Designing a helical minibinder against the pilin SafD

A tryptophan on a beta strand offers its broad indole ring to any binder that approaches this site on SafD, a pilus structural protein from Salmonella enterica. Our starting point is a helical minibinder of 91 residues. All structures and outcomes here are computed, reflecting predicted interface quality with no experiment behind them.

Target sequence: AEKLQTTLRVGTYFRAGHVPDGMVLAQGWVTYHGSHSGFRVWSDEQKAGNTPTVLLLSGQQDPRHHIQVRLEGEGWQPDTVSGRGAILRTAADNASFSVVVDGNQEVPADTWTLDFKACALAQEDTDNKQGSFLPNSEQQKSVDIVFSS

Starting binder: SAAKELIKWLAEDKALYQKAKDANLPEMEKDLAEAKRLLDEIERLVEEAKREAGDENGDKFSREAIDEIMKVFQRLFEVMDVIQKKLARHQ

The tryptophan is target Trp29. Binder helix 1 surrounds it with Ala2, Glu5, Leu6 and Trp9, then runs past target Arg9 toward a loop carrying target Tyr13. Binder helix 3 meets target His33 through Arg63 and Asp67, lays Met70, Gln74 and Phe77 along the strand containing target Thr7, and also reaches the Tyr13 loop. Each trial makes a replacement in the parent, meaning the best binder design so far, and is judged against it.

Trial 1 makes p.Met70Trp in helix 3, and the variant is predicted to bind far more weakly. Met70 rests against target Thr7 and Trp29, whereas with tryptophan the binder has no reliable placement. A rigid double ring is probably too bulky for a space that suits a flexible chain. Met70 stays.

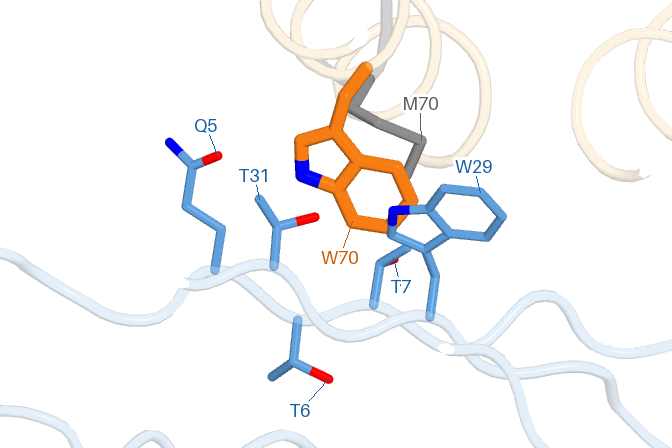
The p.Met70Trp replacement near target Thr7, Trp29 and Thr31, with the old side chain gray, the new one orange and target residues blue. Throughout, dashed lines are the polar contacts of just the one model drawn; the discussion ignores those that don't recur across predictions.

In trial 2, p.Arg63Gln in helix 3 gives a much poorer predicted binder. Arg63 lies against target His33, and the glutamine variant yields no dependable complex to inspect. Arginine's reach or positive charge may matter here, close to the acidic target Asp93, and the parent keeps it.

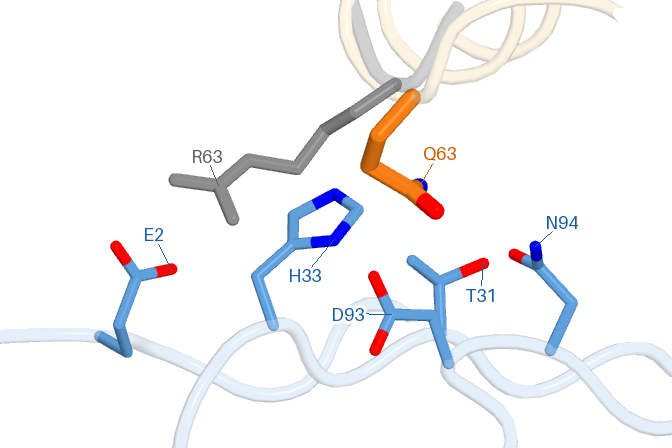
The p.Arg63Gln variant laid onto the parent's pose, with target His33, Asp93 and Asn94.

Trial 3, p.Glu5Asp in helix 1, is expected to reduce affinity sharply. Glu5 leans on target Trp29 and hydrogen-bonds to target Ser96; with aspartate, the binding arrangement becomes uncertain. The charge is unchanged, so a plausible cause is that aspartate offers less nonpolar surface to the indole. The replacement is dropped.

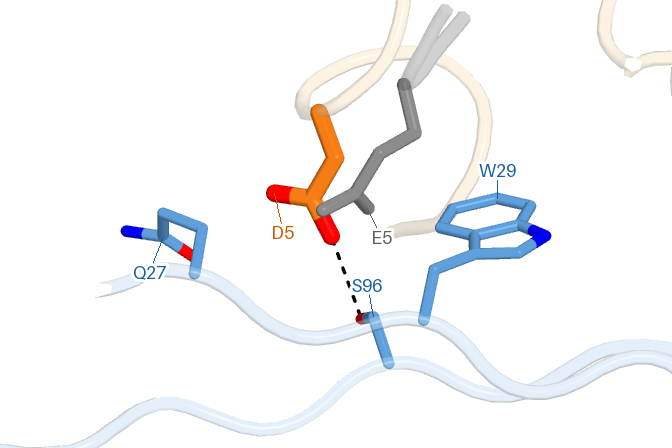
The p.Glu5Asp replacement beside target Gln27, Trp29 and Ser96.

With p.Asp13Thr in helix 1, the design in trial 4 is predicted to bind more tightly. A salt bridge from Asp13 to target Arg9 gives way to a hydrogen bond from threonine, and binder Trp9 gains contact with target Gly28. A neutral partner may be enough because binder Glu12 already offers the arginine a negative charge. Thr13 is carried forward.

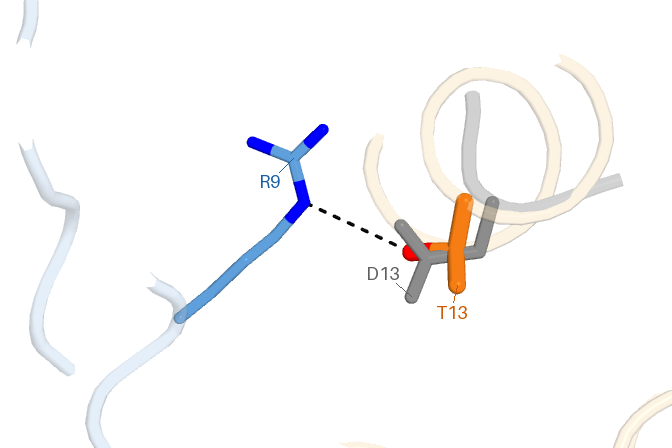
The p.Asp13Thr replacement beside target Arg9.

Trial 5 introduces p.Ile66Tyr in helix 3, making the design far less likely to bind, by the model. Ile66 sits against target Asn94 in the parent, but the tyrosine variant cannot be positioned with confidence. The larger ring may crowd this edge of the interface. Ile66 is retained.

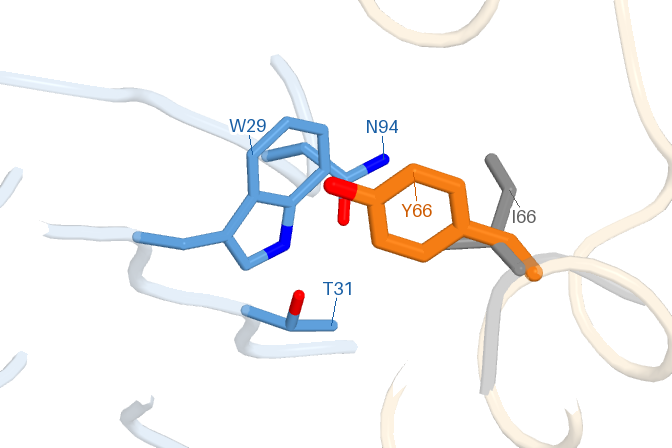
The p.Ile66Tyr variant laid onto the parent's pose, with target Trp29, Thr31 and Asn94.

Trial 6 makes p.Leu16Asn in helix 1, and the result is expected to be a stronger binder. Leucine touches target Tyr13 and shares a backbone hydrogen bond with it. Asparagine preserves both interactions and adds a hydrogen bond to target Thr12, although binder Gln74 loses its bonds to target Thr6 and Thr7. A small amide seems to suit the exposed polar groups of the loop. Asn16 joins Thr13 in the parent.

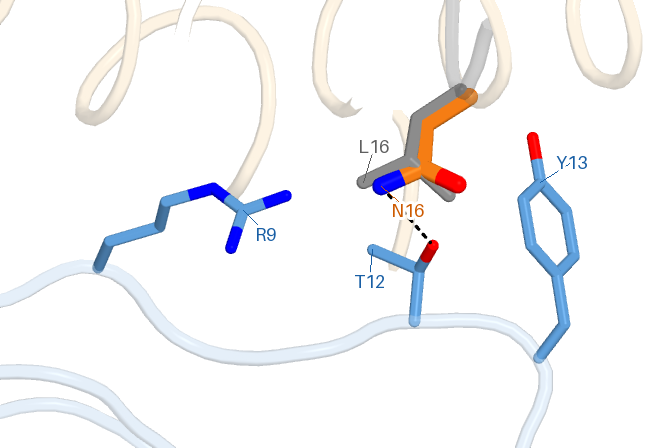
The p.Leu16Asn replacement with target Arg9, Thr12 and Tyr13.

In trial 7, p.Gln74Tyr in helix 3 is expected to reduce affinity greatly. Gln74 only grazes the target in this parent, while tyrosine packs against target Gln5, Thr6, Thr7 and Thr31 and hydrogen-bonds with Gln5 and Thr31. However, the whole binder shifts. Its Ala2 leaves target Trp29, its Trp9 leaves target Gln27 and Gly28, and its Asp67 approaches the like-charged target Asp93. The local gains apparently come at the expense of the wider fit, and Gln74 stays.

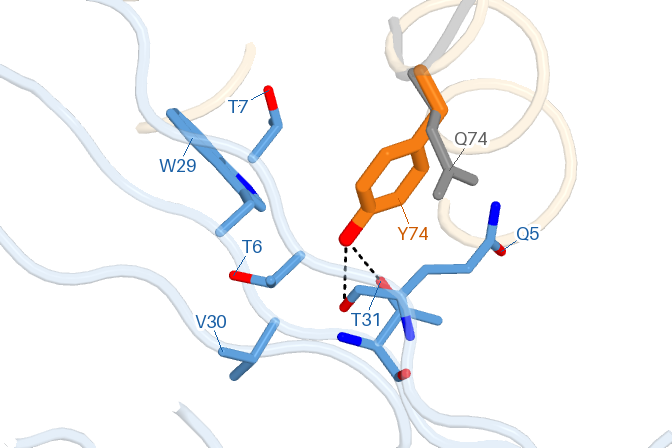
The p.Gln74Tyr replacement, with the parent laid onto the new pose, near target Gln5, Thr6, Thr7 and Thr31.

Trial 8, p.Gln84Glu in helix 3, yields a poorer predicted binder. Glutamine contacts target Thr12 and Val146, and glutamate keeps only Thr12. Since the side chains are nearly the same shape, the likely cost is a negative charge partly shielded from water without a positive partner. The parent is unchanged.

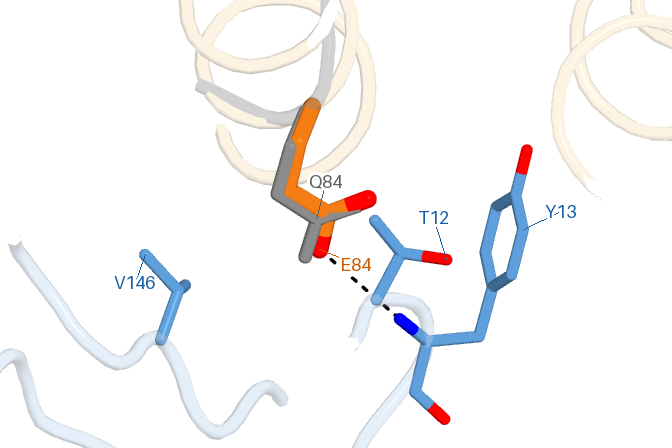
The p.Gln84Glu replacement among target Thr12, Tyr13 and Val146.

After p.Asn16Lys in helix 1, the design in trial 9 is predicted to bind much more weakly. Asparagine's interactions with target Thr12 and Tyr13 disappear, and the lysine brings its positive charge close to target Arg9. Repulsion and lost hydrogen bonds probably both contribute, outweighing the renewed contact between binder Gln74 and target Thr7. Asn16 remains.

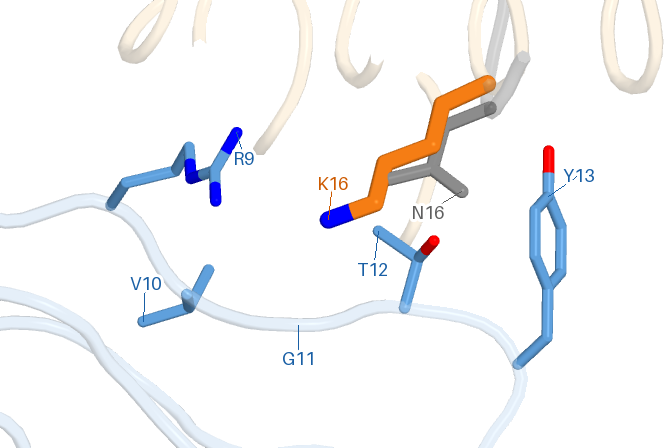
The p.Asn16Lys replacement along the target segment from Arg9 to Tyr13.

Trial 10 makes p.Asp67Ser in helix 3, with essentially no change in predicted affinity. Aspartate touches and hydrogen-bonds to target His33, while serine bonds to target Gln5 instead. Elsewhere, binder Glu5 gains a hydrogen bond to target Ser96, and binder Arg63 and Gln91 lose theirs to target His33 and Arg15, respectively. The exchanges appear to balance, and the parent keeps Asp67.

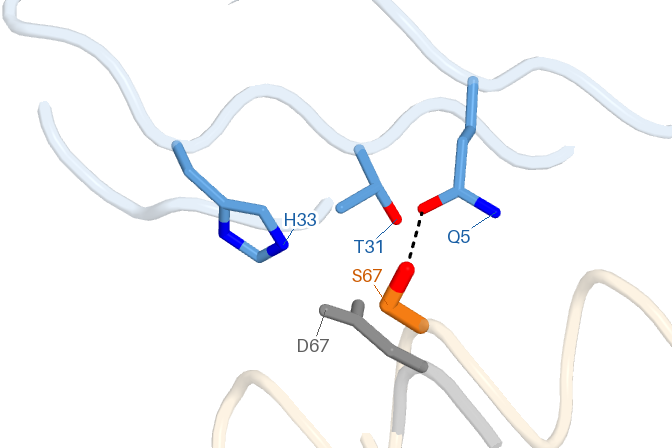
The p.Asp67Ser replacement near target Gln5, Thr31 and His33.

In trial 11, p.Met70Gln is expected to make a weaker binder. Glutamine stays against target Trp29 and forms hydrogen bonds to target Thr7, Trp29 and Thr31, but gives up methionine's packing on Thr7. Binder Trp9 also loses touch with target Gly28. An amide must shed water to enter an interface, and the new bonds may not repay that cost at a position suited to a nonpolar chain. Met70 is kept.

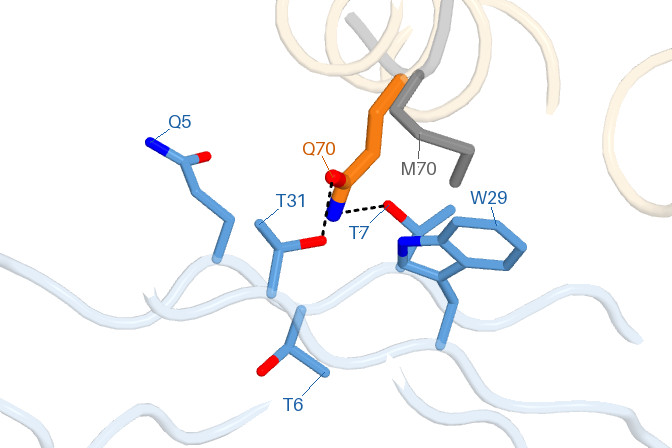
The p.Met70Gln replacement with target Thr7, Trp29 and Thr31.

Trial 12, p.Met70Tyr, leaves the design much less likely to bind, by the model. Where methionine fits against target Thr7 and Trp29, tyrosine produces no trustworthy complex, and it is discarded. Taken together, the tryptophan, glutamine and tyrosine variants suggest that position 70 needs to be both slender and nonpolar.

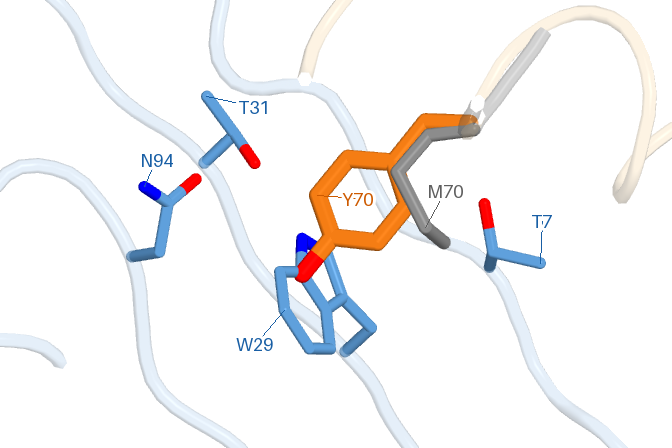
The p.Met70Tyr variant laid onto the parent's pose, with target Thr7, Trp29, Thr31 and Asn94.

With p.Glu5Leu in trial 13, the design is predicted to bind about as tightly as the parent. Leucine lies on target Trp29 as glutamate does. Nearby, binder Trp9 trades its packing on target Gly28 and Trp29 for a hydrogen bond to target Gln27, while binder Ile66 gains contact with Trp29. Set beside the aspartate result, this suggests that nonpolar surface matters more than charge at position 5. Glu5 stays.

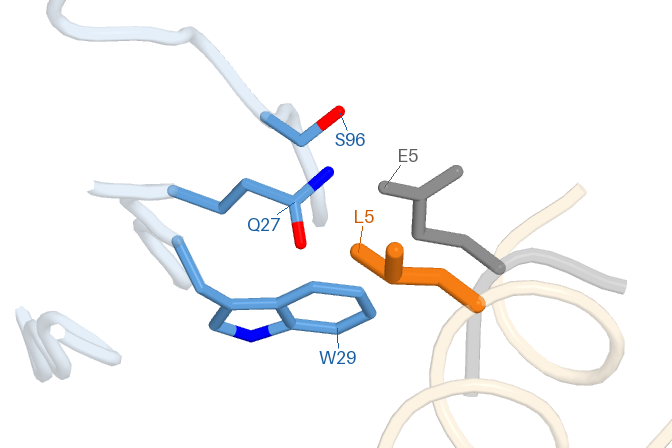
The p.Glu5Leu replacement beside target Gln27, Trp29 and Ser96.

Trial 14 introduces p.Ala20Gln in helix 1, and expected affinity holds about level. Alanine has a backbone hydrogen bond with target Tyr13, whereas glutamine merely brushes target Thr12, and binder Asn16 loses its hold on Tyr13 as well. The contacts do not explain why these losses cost so little. Ala20 is retained.

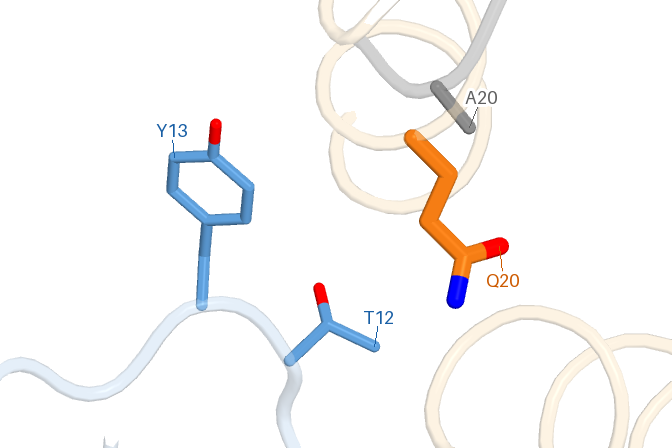
The p.Ala20Gln replacement near target Thr12 and Tyr13.

In trial 15, p.Trp9Tyr in helix 1 gives a far poorer predicted binder. Binder Trp9 spans target Arg9, Gln27, Gly28 and Trp29, and with tyrosine no convincing binding mode emerges. A single ring with a polar hydroxyl probably cannot cover the same surface across the strands. Trp9 remains.

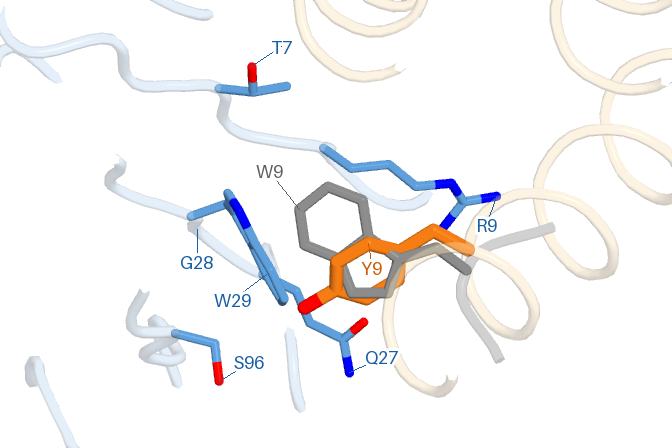
The p.Trp9Tyr replacement with target Arg9, Gln27, Gly28 and Trp29.

Trial 16, p.Ile66Leu, leaves the design about equally likely to bind, by the model. In this parent Ile66 only skims target Trp29 and Asn94, and leucine makes similarly faint contact with Asn94. This peripheral position seems to tolerate an aliphatic chain of the same size, though not the bulk of tyrosine. The replacement is not carried forward.

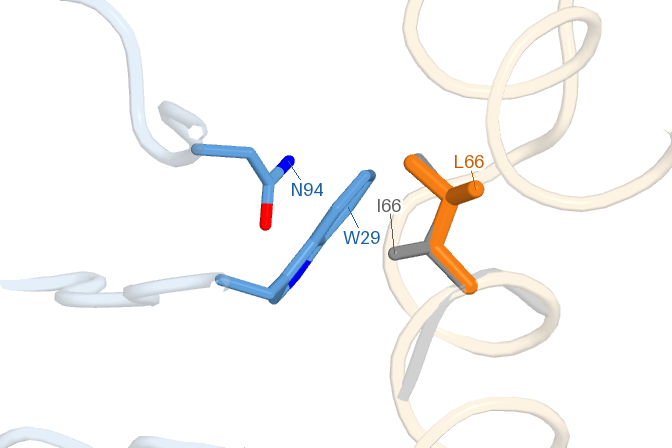
The p.Ile66Leu replacement near target Trp29 and Asn94.

Trial 17 makes p.Trp9Phe, and the variant is expected to be a much weaker binder. The indole's contacts with target Arg9 and Gln27 through Trp29 again give way to an uncertain placement. Phenylalanine has no hydroxyl, so that group alone is unlikely to explain the tyrosine result. The size and shape of the indole appear to be what counts, and Trp9 stays.

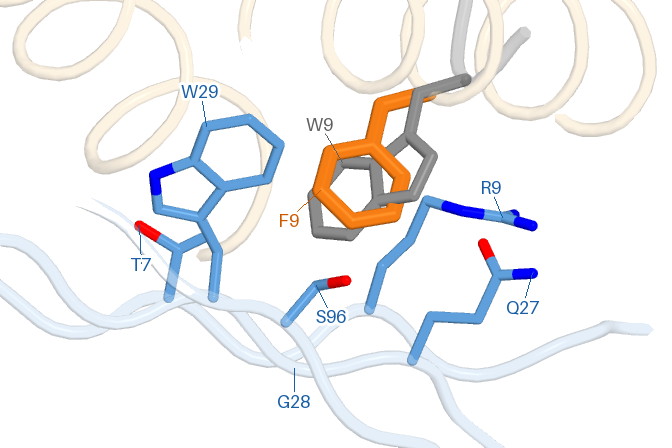
The p.Trp9Phe replacement with target Arg9, Gln27, Gly28 and Trp29.

In trial 18, p.Gln84Ile is expected to enhance affinity. Glutamine touches target Thr12 and Val146, while isoleucine settles along target Gly11, Thr12 and Tyr13. Binder Asn16 exchanges its hydrogen bonds with Thr12 and Tyr13 for one to the Gly11 backbone, and binder Gln74 regains a bond to the backbone of target Thr6. A branched nonpolar chain seems to fit this loop well. Isoleucine and glutamate both give up Val146, which supports charge as the explanation in trial 8. Ile84 enters the parent.

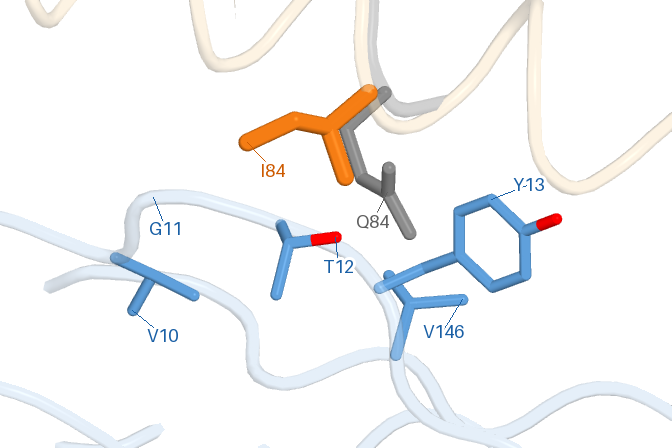
The p.Gln84Ile replacement among target Gly11, Thr12, Tyr13 and Val146.

Trial 19, p.Ala2Asn at the start of helix 1, makes no appreciable difference to predicted binding. Both side chains rest on target Trp29, and the amide finds no new partner, which may be why it adds nothing. Ala2 is kept.

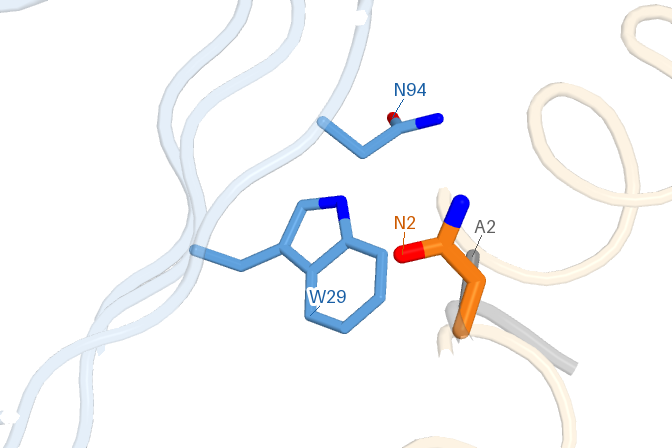
The p.Ala2Asn replacement beside target Trp29 and Asn94.

The best design overall comes from trial 18. It carries p.Asp13Thr, p.Leu16Asn and p.Gln84Ile, has a confidently modelled interface, and is predicted to bind far more tightly than the starting binder.

Final binder: SAAKELIKWLAETKANYQKAKDANLPEMEKDLAEAKRLLDEIERLVEEAKREAGDENGDKFSREAIDEIMKVFQRLFEVMDVIIKKLARHQ

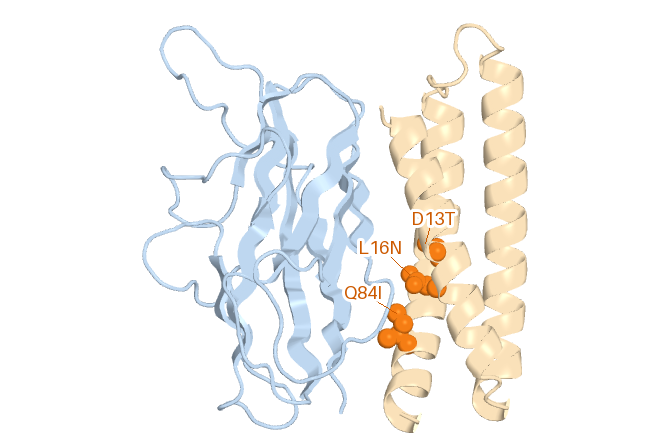
The whole final complex, with the target pale blue, the binder pale orange and the side chains of binder Thr13, Asn16 and Ile84 as orange spheres.

Around target Trp29, the predictions favor closely fitted nonpolar surface. Binder position 9 calls for tryptophan and position 70 for a slim, flexible methionine, while position 5 accepts glutamate or leucine. Arginine is favored over glutamine at position 63, where in the final model it engages target His33 and forms a salt bridge with target Asp93. Binder Phe77 against target Thr7 and Arg9, and binder Lys85 paired with target Asp144, also belong to the interface, though no trial tests them.

Toward target Arg9 and the loop from Gly11 to Tyr13, the predictions favor compact, uncharged side chains: threonine at binder position 13, a hydrogen-bonding asparagine at 16 and a nonpolar isoleucine at 84. Binder positions 2, 20, 66 and 67 each tolerate an alternative without predicted gain. The choices to avoid, by the model, are a smaller ring at 9, aspartate at 5, positive charge at 16, negative charge at 84, a polar amide at 70, and bulky aromatics at 66, 70 or 74. Extra hydrogen bonds alone do not make a better predicted binder here, because the side chain must also suit its surroundings and leave both helices seated on the target.